The target is the histidine kinase domain of phytochrome A from Glycine max.

Target sequence: YMKRQIRNPLCGIVFSRKMLEGTDLGTEQKQLLRTSAQCQQQLSKILDDSDLDTIIDGYLDLEMAEFTLHEVLVTSLSQVMEKSNGKSIRIVNDVAGHIMMETLYGDSLRLQQVLADFLLISINFTPNGGQVVVAGSLTKEQLGKSVHLVKLELSITHGGSGVPEVLLNQMFGNNGLESEEGISLLIRAKLLKLMNGDVRYLREAGKSAFILSAELAAAH

Starting nanobody, numbered sequentially along the chain: QLQLQESGPGLVKPSETLSLTCTVSGGFVNTADYVWGWIRQPPGKGLEWIGHILGTSFPFYNPSLENRVTISVDTSKNQFSLKLSSVTAADTAVYYCAREPRSGVNRYRADFDYRGQGTLVTVSS

The two are predicted to dock like this:
Amino acid sequence: YMKRQIRNPLCGIVFSRKMLEGTDLGTEQKQLLRTSAQCQQQLSKILDDSDLDTIIDGYLDLEMAEFTLHEVLVTSLSQVMEKSNGKSIRIVNDVAGHIMMETLYGDSLRLQQVLADFLLISINFTPNGGQVVVAGSLTKEQLGKSVHLVKLELSITHGGSGVPEVLLNQMFGNNGLESEEGISLLIRAKLLKLMNGDVRYLREAGKSAFILSAELAAAH
Amino acid sequence: QLQLQESGPGLVKPSETLSLTCTVSGGFVNTADYVWGWIRQPPGKGLEWIGHILGTSFPFYNPSLENRVTISVDTSKNQFSLKLSSVTAADTAVYYCAREPRSGVNRYRADFDYRGQGTLVTVSS
Repeated sequence: YMKRQIRNPLCGIVFSRKMLEGTDLGTEQKQLLRTSAQCQQQLSKILDDSDLDTIIDGYLDLEMAEFTLHEVLVTSLSQVMEKSNGKSIRIVNDVAGHIMMETLYGDSLRLQQVLADFLLISINFTPNGGQVVVAGSLTKEQLGKSVHLVKLELSITHGGSGVPEVLLNQMFGNNGLESEEGISLLIRAKLLKLMNGDVRYLREAGKSAFILSAELAAAH
Repeated sequence: QLQLQESGPGLVKPSETLSLTCTVSGGFVNTADYVWGWIRQPPGKGLEWIGHILGTSFPFYNPSLENRVTISVDTSKNQFSLKLSSVTAADTAVYYCAREPRSGVNRYRADFDYRGQGTLVTVSS
């Protein structure tokens, strides 16, 4: 129990450090990151938790395979079904059938994990008896002679006053990480960046939406 | 032992709504492990997937029919239903209700483990 509460923040720290190491850093910044890595290794040893390194490596290595958006949605929706039923929240599928049927190439497990987490946070901040709407669009672009790039965009629209600004700032890395929800959202936003996408949050009177994007390959 | 039984009118007039109900016994419709669906077979043709539903609120429809199809669940009766609006003679078929495992299936292949006996619905004046 104690290990789980420490593991999530530590995963966020390791993930952020590895992303920073991939940028163009000066000598002093590299040394500070090296020190951070040593501290992280000491924490991992204290926890006696070899699974932490495996989990972080799993987040950084994409496993590319063929999949359909239908598979991702069914799995993500089933994972949140207990919570939505408990709040009497109706989740509406507004994704066109031809988009659902497209054969895509990418990491479906990570996309499914991202979608499930943003569905869950949307459900959490939707009033009981409310509604969550999932819609999507898919654009194909030929990037070269034999490569098709597919830009997938999913929107998750929910009612209520919206996700608190503090959590949104944690998701975008603007504030310190104070909650497990903030850490989870940050990790999922970083996963979208690995898929050459992002997440946006739009807030209007009475409705708010997460806009998730990812770039995938199409089977020729 | 799981059993699925279709019920509903066998004759529907053109432009009206086809309505069928599947009664499930030996299992529960409101489960995260399975989707519950409808398929049909027009005379002399292959099977056509109409759609399915996860839980009570997550329907997925064949794009060719999605403008006319509604699938719904009644958990109190352990039933799920099909409504197909604005029917024509092309909608004459044997209709089956079916259960499919939740695992990631291709939409064009009906990967079901249980199917009802089927009911013929004729669209005729």

All structures and binding effects here come from computation rather than measurement.

## Leucine at 58

Problem: What does F58->L, in the binder's CDR2, do to the starting design?

Solution: The variant ranks worse, so the start remains the parent. Neither design can be placed reliably on the target, so contacts cannot explain the difference.

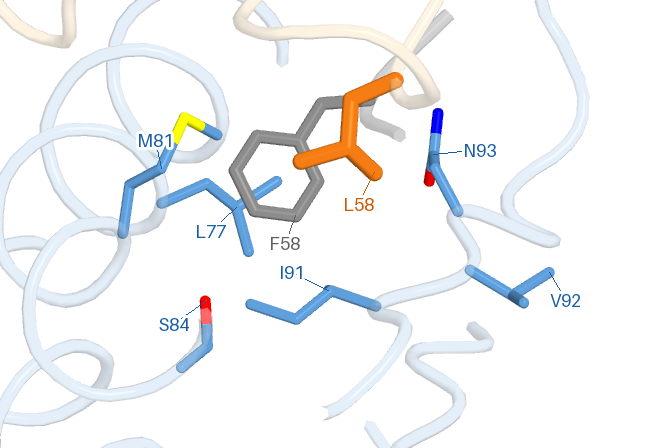
F58->L, with the old side chain gray, the new one orange, and target residues including L77, M81 and I91 blue. In every panel, a dashed line is a polar contact in that particular model; only those that persist from model to model count as bonds in the text.

## Valine at 60

Problem: How does F60->V, also in CDR2, compare?

Solution: Predicted affinity is about the same, and the parent stays. With the binding position uncertain before and after, this says little about the ring's role.

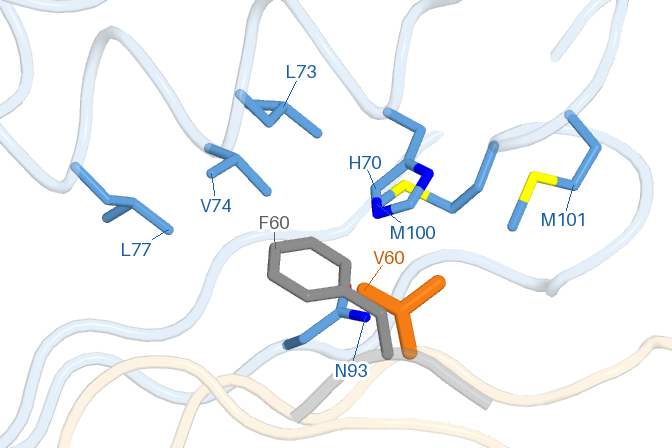
F60->V beside target H70, L73, V74 and M100.

## Glycine at 109

Problem: What follows from R109->G in CDR3?

Solution: It ranks better and becomes the parent. The binder now has a defined position, although G109 makes no consistent contact with the target. Removing a long, charged side chain may relieve an obstruction or let the loop bend differently.

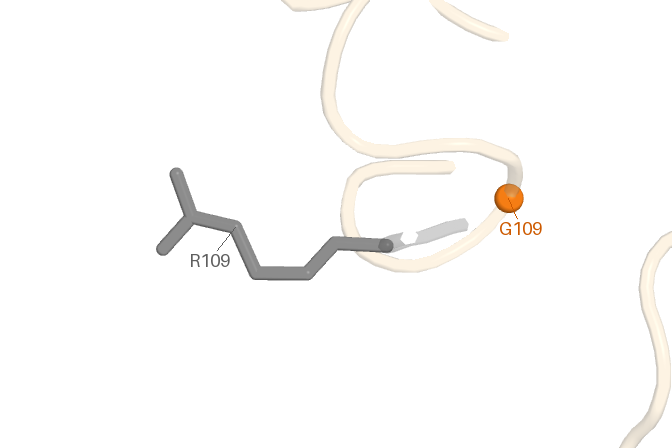
R109->G, with the old binder laid onto the new pose and no target residue near enough to draw.

## Tyrosine at 60

Problem: How does adding a hydroxyl through F60->Y affect the design?

Solution: Predicted affinity falls sharply. The parent's F60 rests against target H70, L73, V74 and M100, whereas the variant has no dependable placement. This largely nonpolar patch probably cannot compensate for burying a hydroxyl.

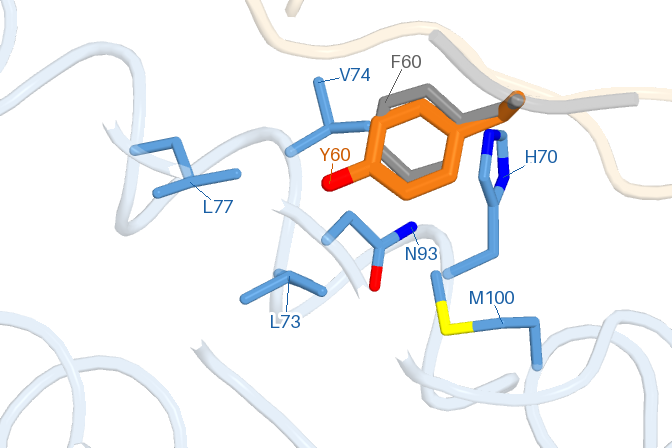
F60->Y among target H70, L73, V74 and M100.

## Phenylalanine at 105

Problem: What comes of V105->F in CDR3?

Solution: A weaker binder is expected. The parent's V105 lies against target V74, and with phenylalanine the binding position becomes uncertain. The ring may be too large for this spot.

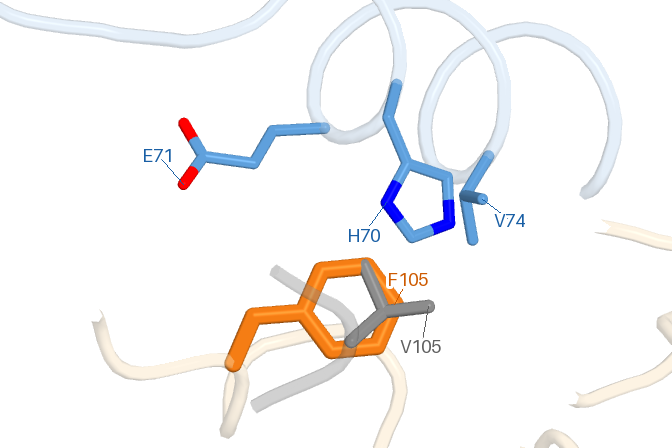
V105->F near target H70, E71 and V74.

## Valine at 102

Problem: How does the CDR3 substitution R102->V fare?

Solution: Predicted affinity rises, and the variant becomes the parent. Binder R102 touches target V74 and S78 and hydrogen-bonds to S78. Valine keeps both contacts without that bond, and its compact shape may suit the helix surface better.

Elsewhere, the backbone of binder A32 gains a hydrogen bond to target S78. Binder R107 gains a salt bridge to target E66 and a backbone hydrogen bond to target E71, while binder Y108 leaves target M101. Some of the benefit may come from this rearrangement.

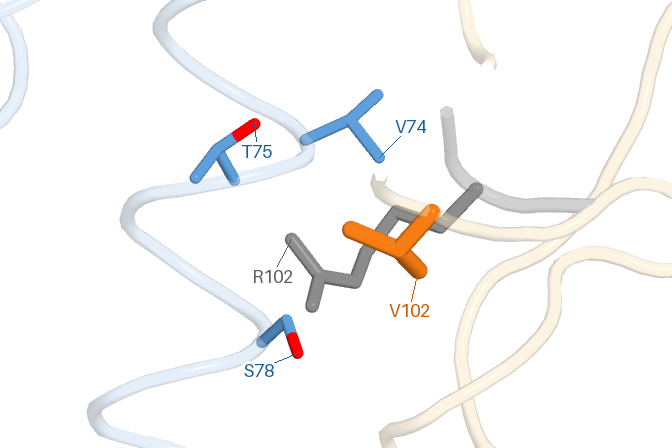
R102->V beside target V74, T75 and S78.

## Isoleucine at 105

Problem: What does one extra carbon do in V105->I?

Solution: It is predicted to be harmless, with no clear gain, so valine stays. Valine here meets target H70 and V74, while isoleucine meets E71 and V74. Binder F58 also trades target N93 for M81, and these exchanges may roughly cancel.

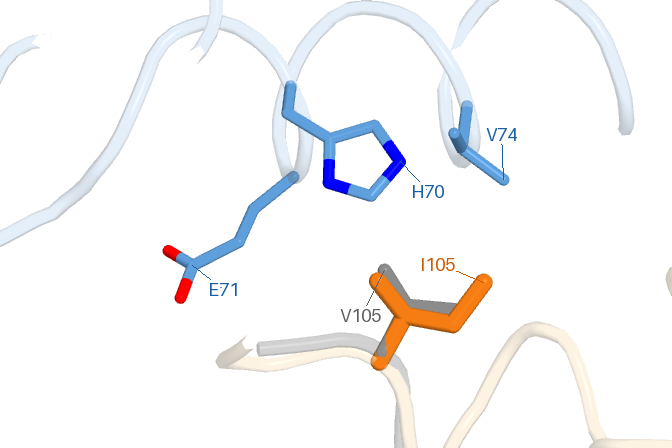
V105->I near target H70, E71 and V74.

## Histidine at 58

Problem: Where does F58->H rank against the parent?

Solution: It ranks better and is carried forward. Phenylalanine contacts target L77, I91, V92 and N93, while histidine keeps only L77 and I91. Binder V102 gains contact with target T75, and binder E66 loses a hydrogen bond to the backbone of target G97.

These contacts do not clearly explain the gain. A smaller, more polar ring may suit the site, which would fit leucine's poorer showing, although leucine is tested on a different parent.

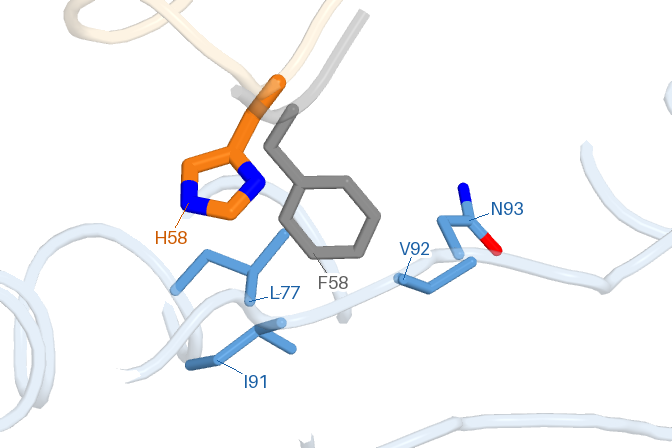
F58->H beside target L77, I91, V92 and N93.

## Valine at 60 in the current parent

Problem: What does F60->V do in this background?

Solution: The variant is expected to be a much weaker binder. The ring that meets target H70, L73, V74 and M100 is gone, and so is any reliable placement. Valine is probably too short to fill the patch. Its earlier neutrality may reflect a parent with little interface to lose.

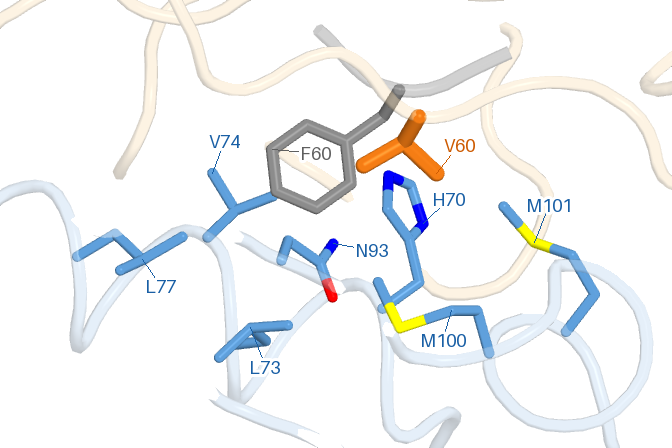
F60->V among target H70, L73, V74 and M100.

## Leucine at 55

Problem: What happens when G55->L adds a side chain in CDR2?

Solution: The design ranks far worse. Glycine only grazes target M81, whereas leucine presses against it and the binder shifts. The added contact seems to come at the expense of the overall fit.

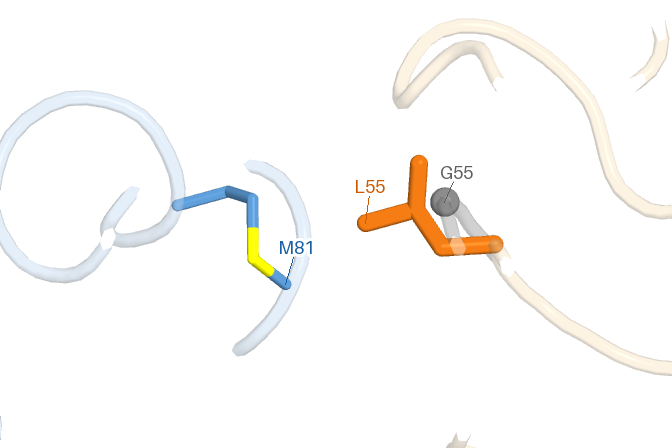
G55->L next to target M81.

## Leucine at 106

Problem: How does the binder respond to N106->L in CDR3?

Solution: The substitution is predicted to be very harmful. Asparagine has only marginal contact with target H70, yet the leucine variant cannot be placed with confidence. So light a contact does not explain the loss.

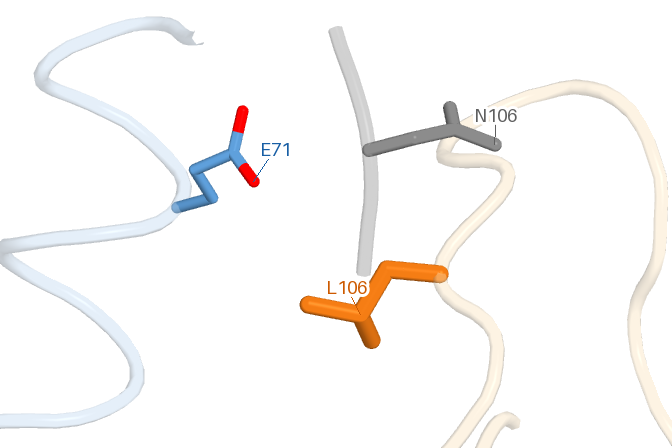
N106->L near target E71, with the variant laid onto the parent's pose.

## Valine at 106

Problem: What about a smaller side chain there, with N106->V?

Solution: Predicted affinity again falls steeply, and a well-defined complex gives way to an uncertain one. Both replacements are nonpolar, so asparagine's polar amide or backbone preferences may help shape the loop.

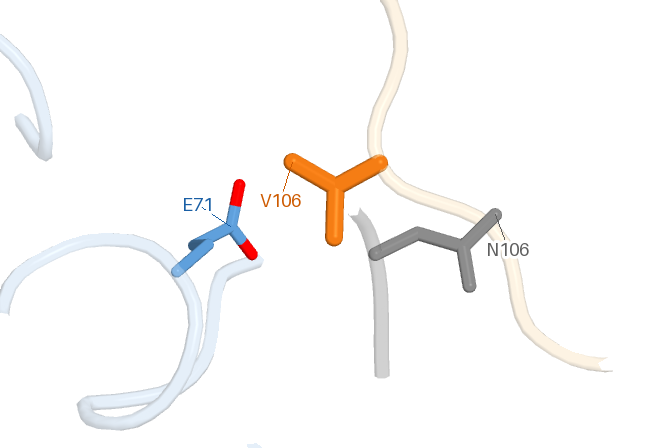
N106->V near target E71, with the variant overlaid on the parent's pose.

## Threonine at 54

Problem: What is the effect of L54->T in CDR2?

Solution: A far weaker binder is expected. Leucine nestles against target L77, S78 and M81, while the threonine variant finds no settled position. The shorter, more polar side chain probably cannot cover this stretch of helix.

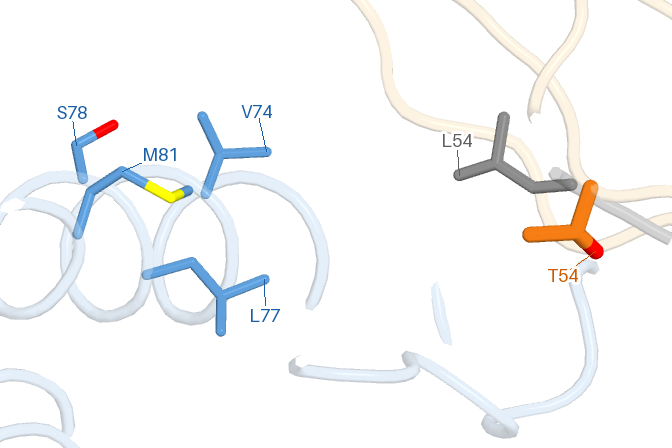
L54->T beside target V74, L77, S78 and M81.

## Isoleucine at 55

Problem: How does G55->I compare with the parent?

Solution: It ranks far worse. Glycine sits just within reach of target M81, and with isoleucine the placement becomes unreliable. Together with the leucine variant, this suggests little spare room or a turn that needs glycine's flexibility.

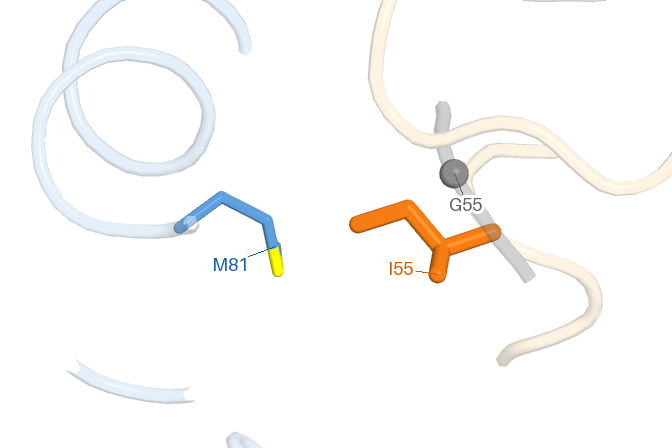
G55->I next to target M81.

## Serine at 107

Problem: What does removing a CDR3 charge through R107->S do?

Solution: The ranking is essentially unchanged, and arginine stays. In this parent it leans on target T68, while serine instead makes a backbone hydrogen bond to target E71. The charge appears dispensable.

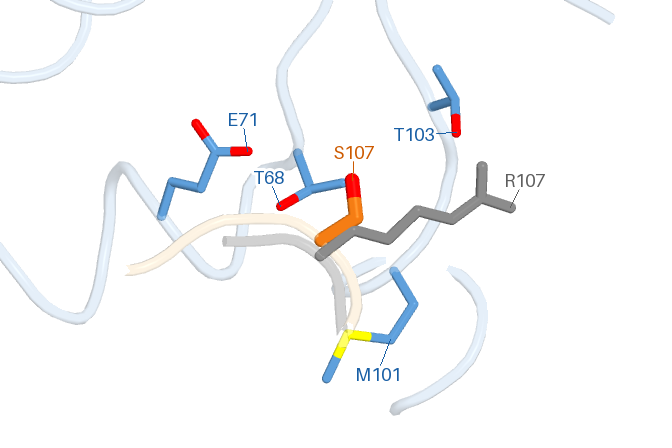
R107->S near target T68, E71, M101 and T103.

## Tryptophan at 60

Problem: How does a larger ring perform in F60->W?

Solution: Predicted affinity falls a long way. Tryptophan keeps phenylalanine's contacts with target H70, V74 and M100 but exchanges L73 for L77. The larger ring probably sits less well in the patch.

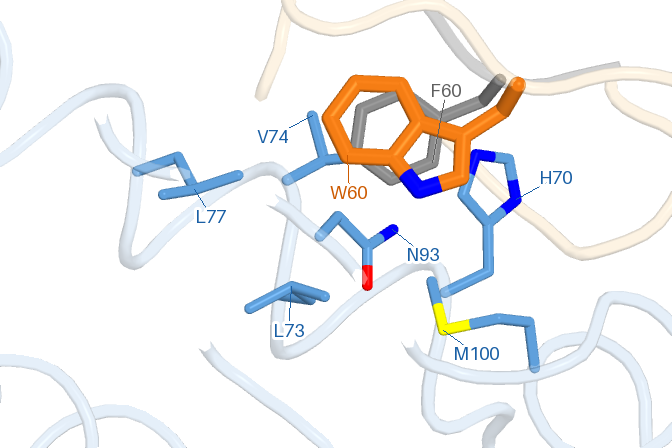
F60->W among target H70, L73, V74, L77 and M100.

## What the predictions favor

The best design carries F58->H + R102->V + R109->G. It ranks far better than the start, and its interface is predicted with confidence.

Final sequence: QLQLQESGPGLVKPSETLSLTCTVSGGFVNTADYVWGWIRQPPGKGLEWIGHILGTSHPFYNPSLENRVTISVDTSKNQFSLKLSSVTAADTAVYYCAREPVSGVNRYGADFDYRGQGTLVTVSS

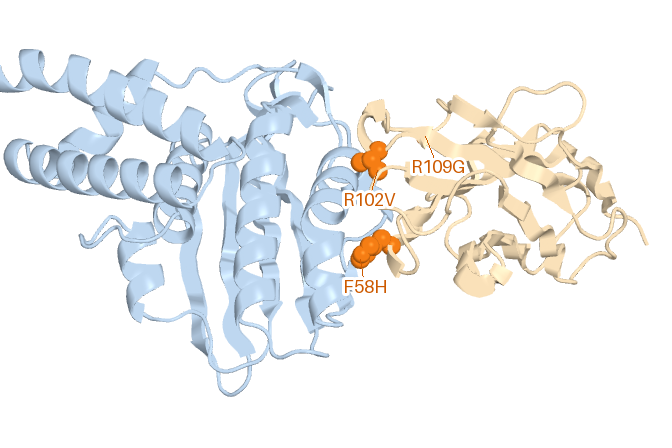
The final complex, with the target pale blue, the binder pale orange and the side chains that differ from the start as orange spheres.

The predictions favor a binder that covers the target's largely nonpolar surface along H70 to M81, together with I91, M100 and M101. CDR2 carries much of this interface. Binder position 60 favors phenylalanine, 54 favors the nonpolar reach of leucine, and 58 does best with histidine among the residues tried.

In CDR3, the models favor valine at 102, valine or isoleucine at 105, and glycine over arginine at 109, while 107 accepts arginine or serine. Other modelled contacts remain untested by substitution: binder H52 hydrogen-bonds to target H70, the backbone of binder A32 bonds to target S78, and framework residues W49 and P63 meet target M101.

The predictions argue against shrinking, enlarging or hydroxylating binder F60, putting threonine at 54, or placing phenylalanine at 105. They also favor keeping binder G55 and N106: both have little contact with the target, yet every hydrophobic replacement tried there ranks far worse.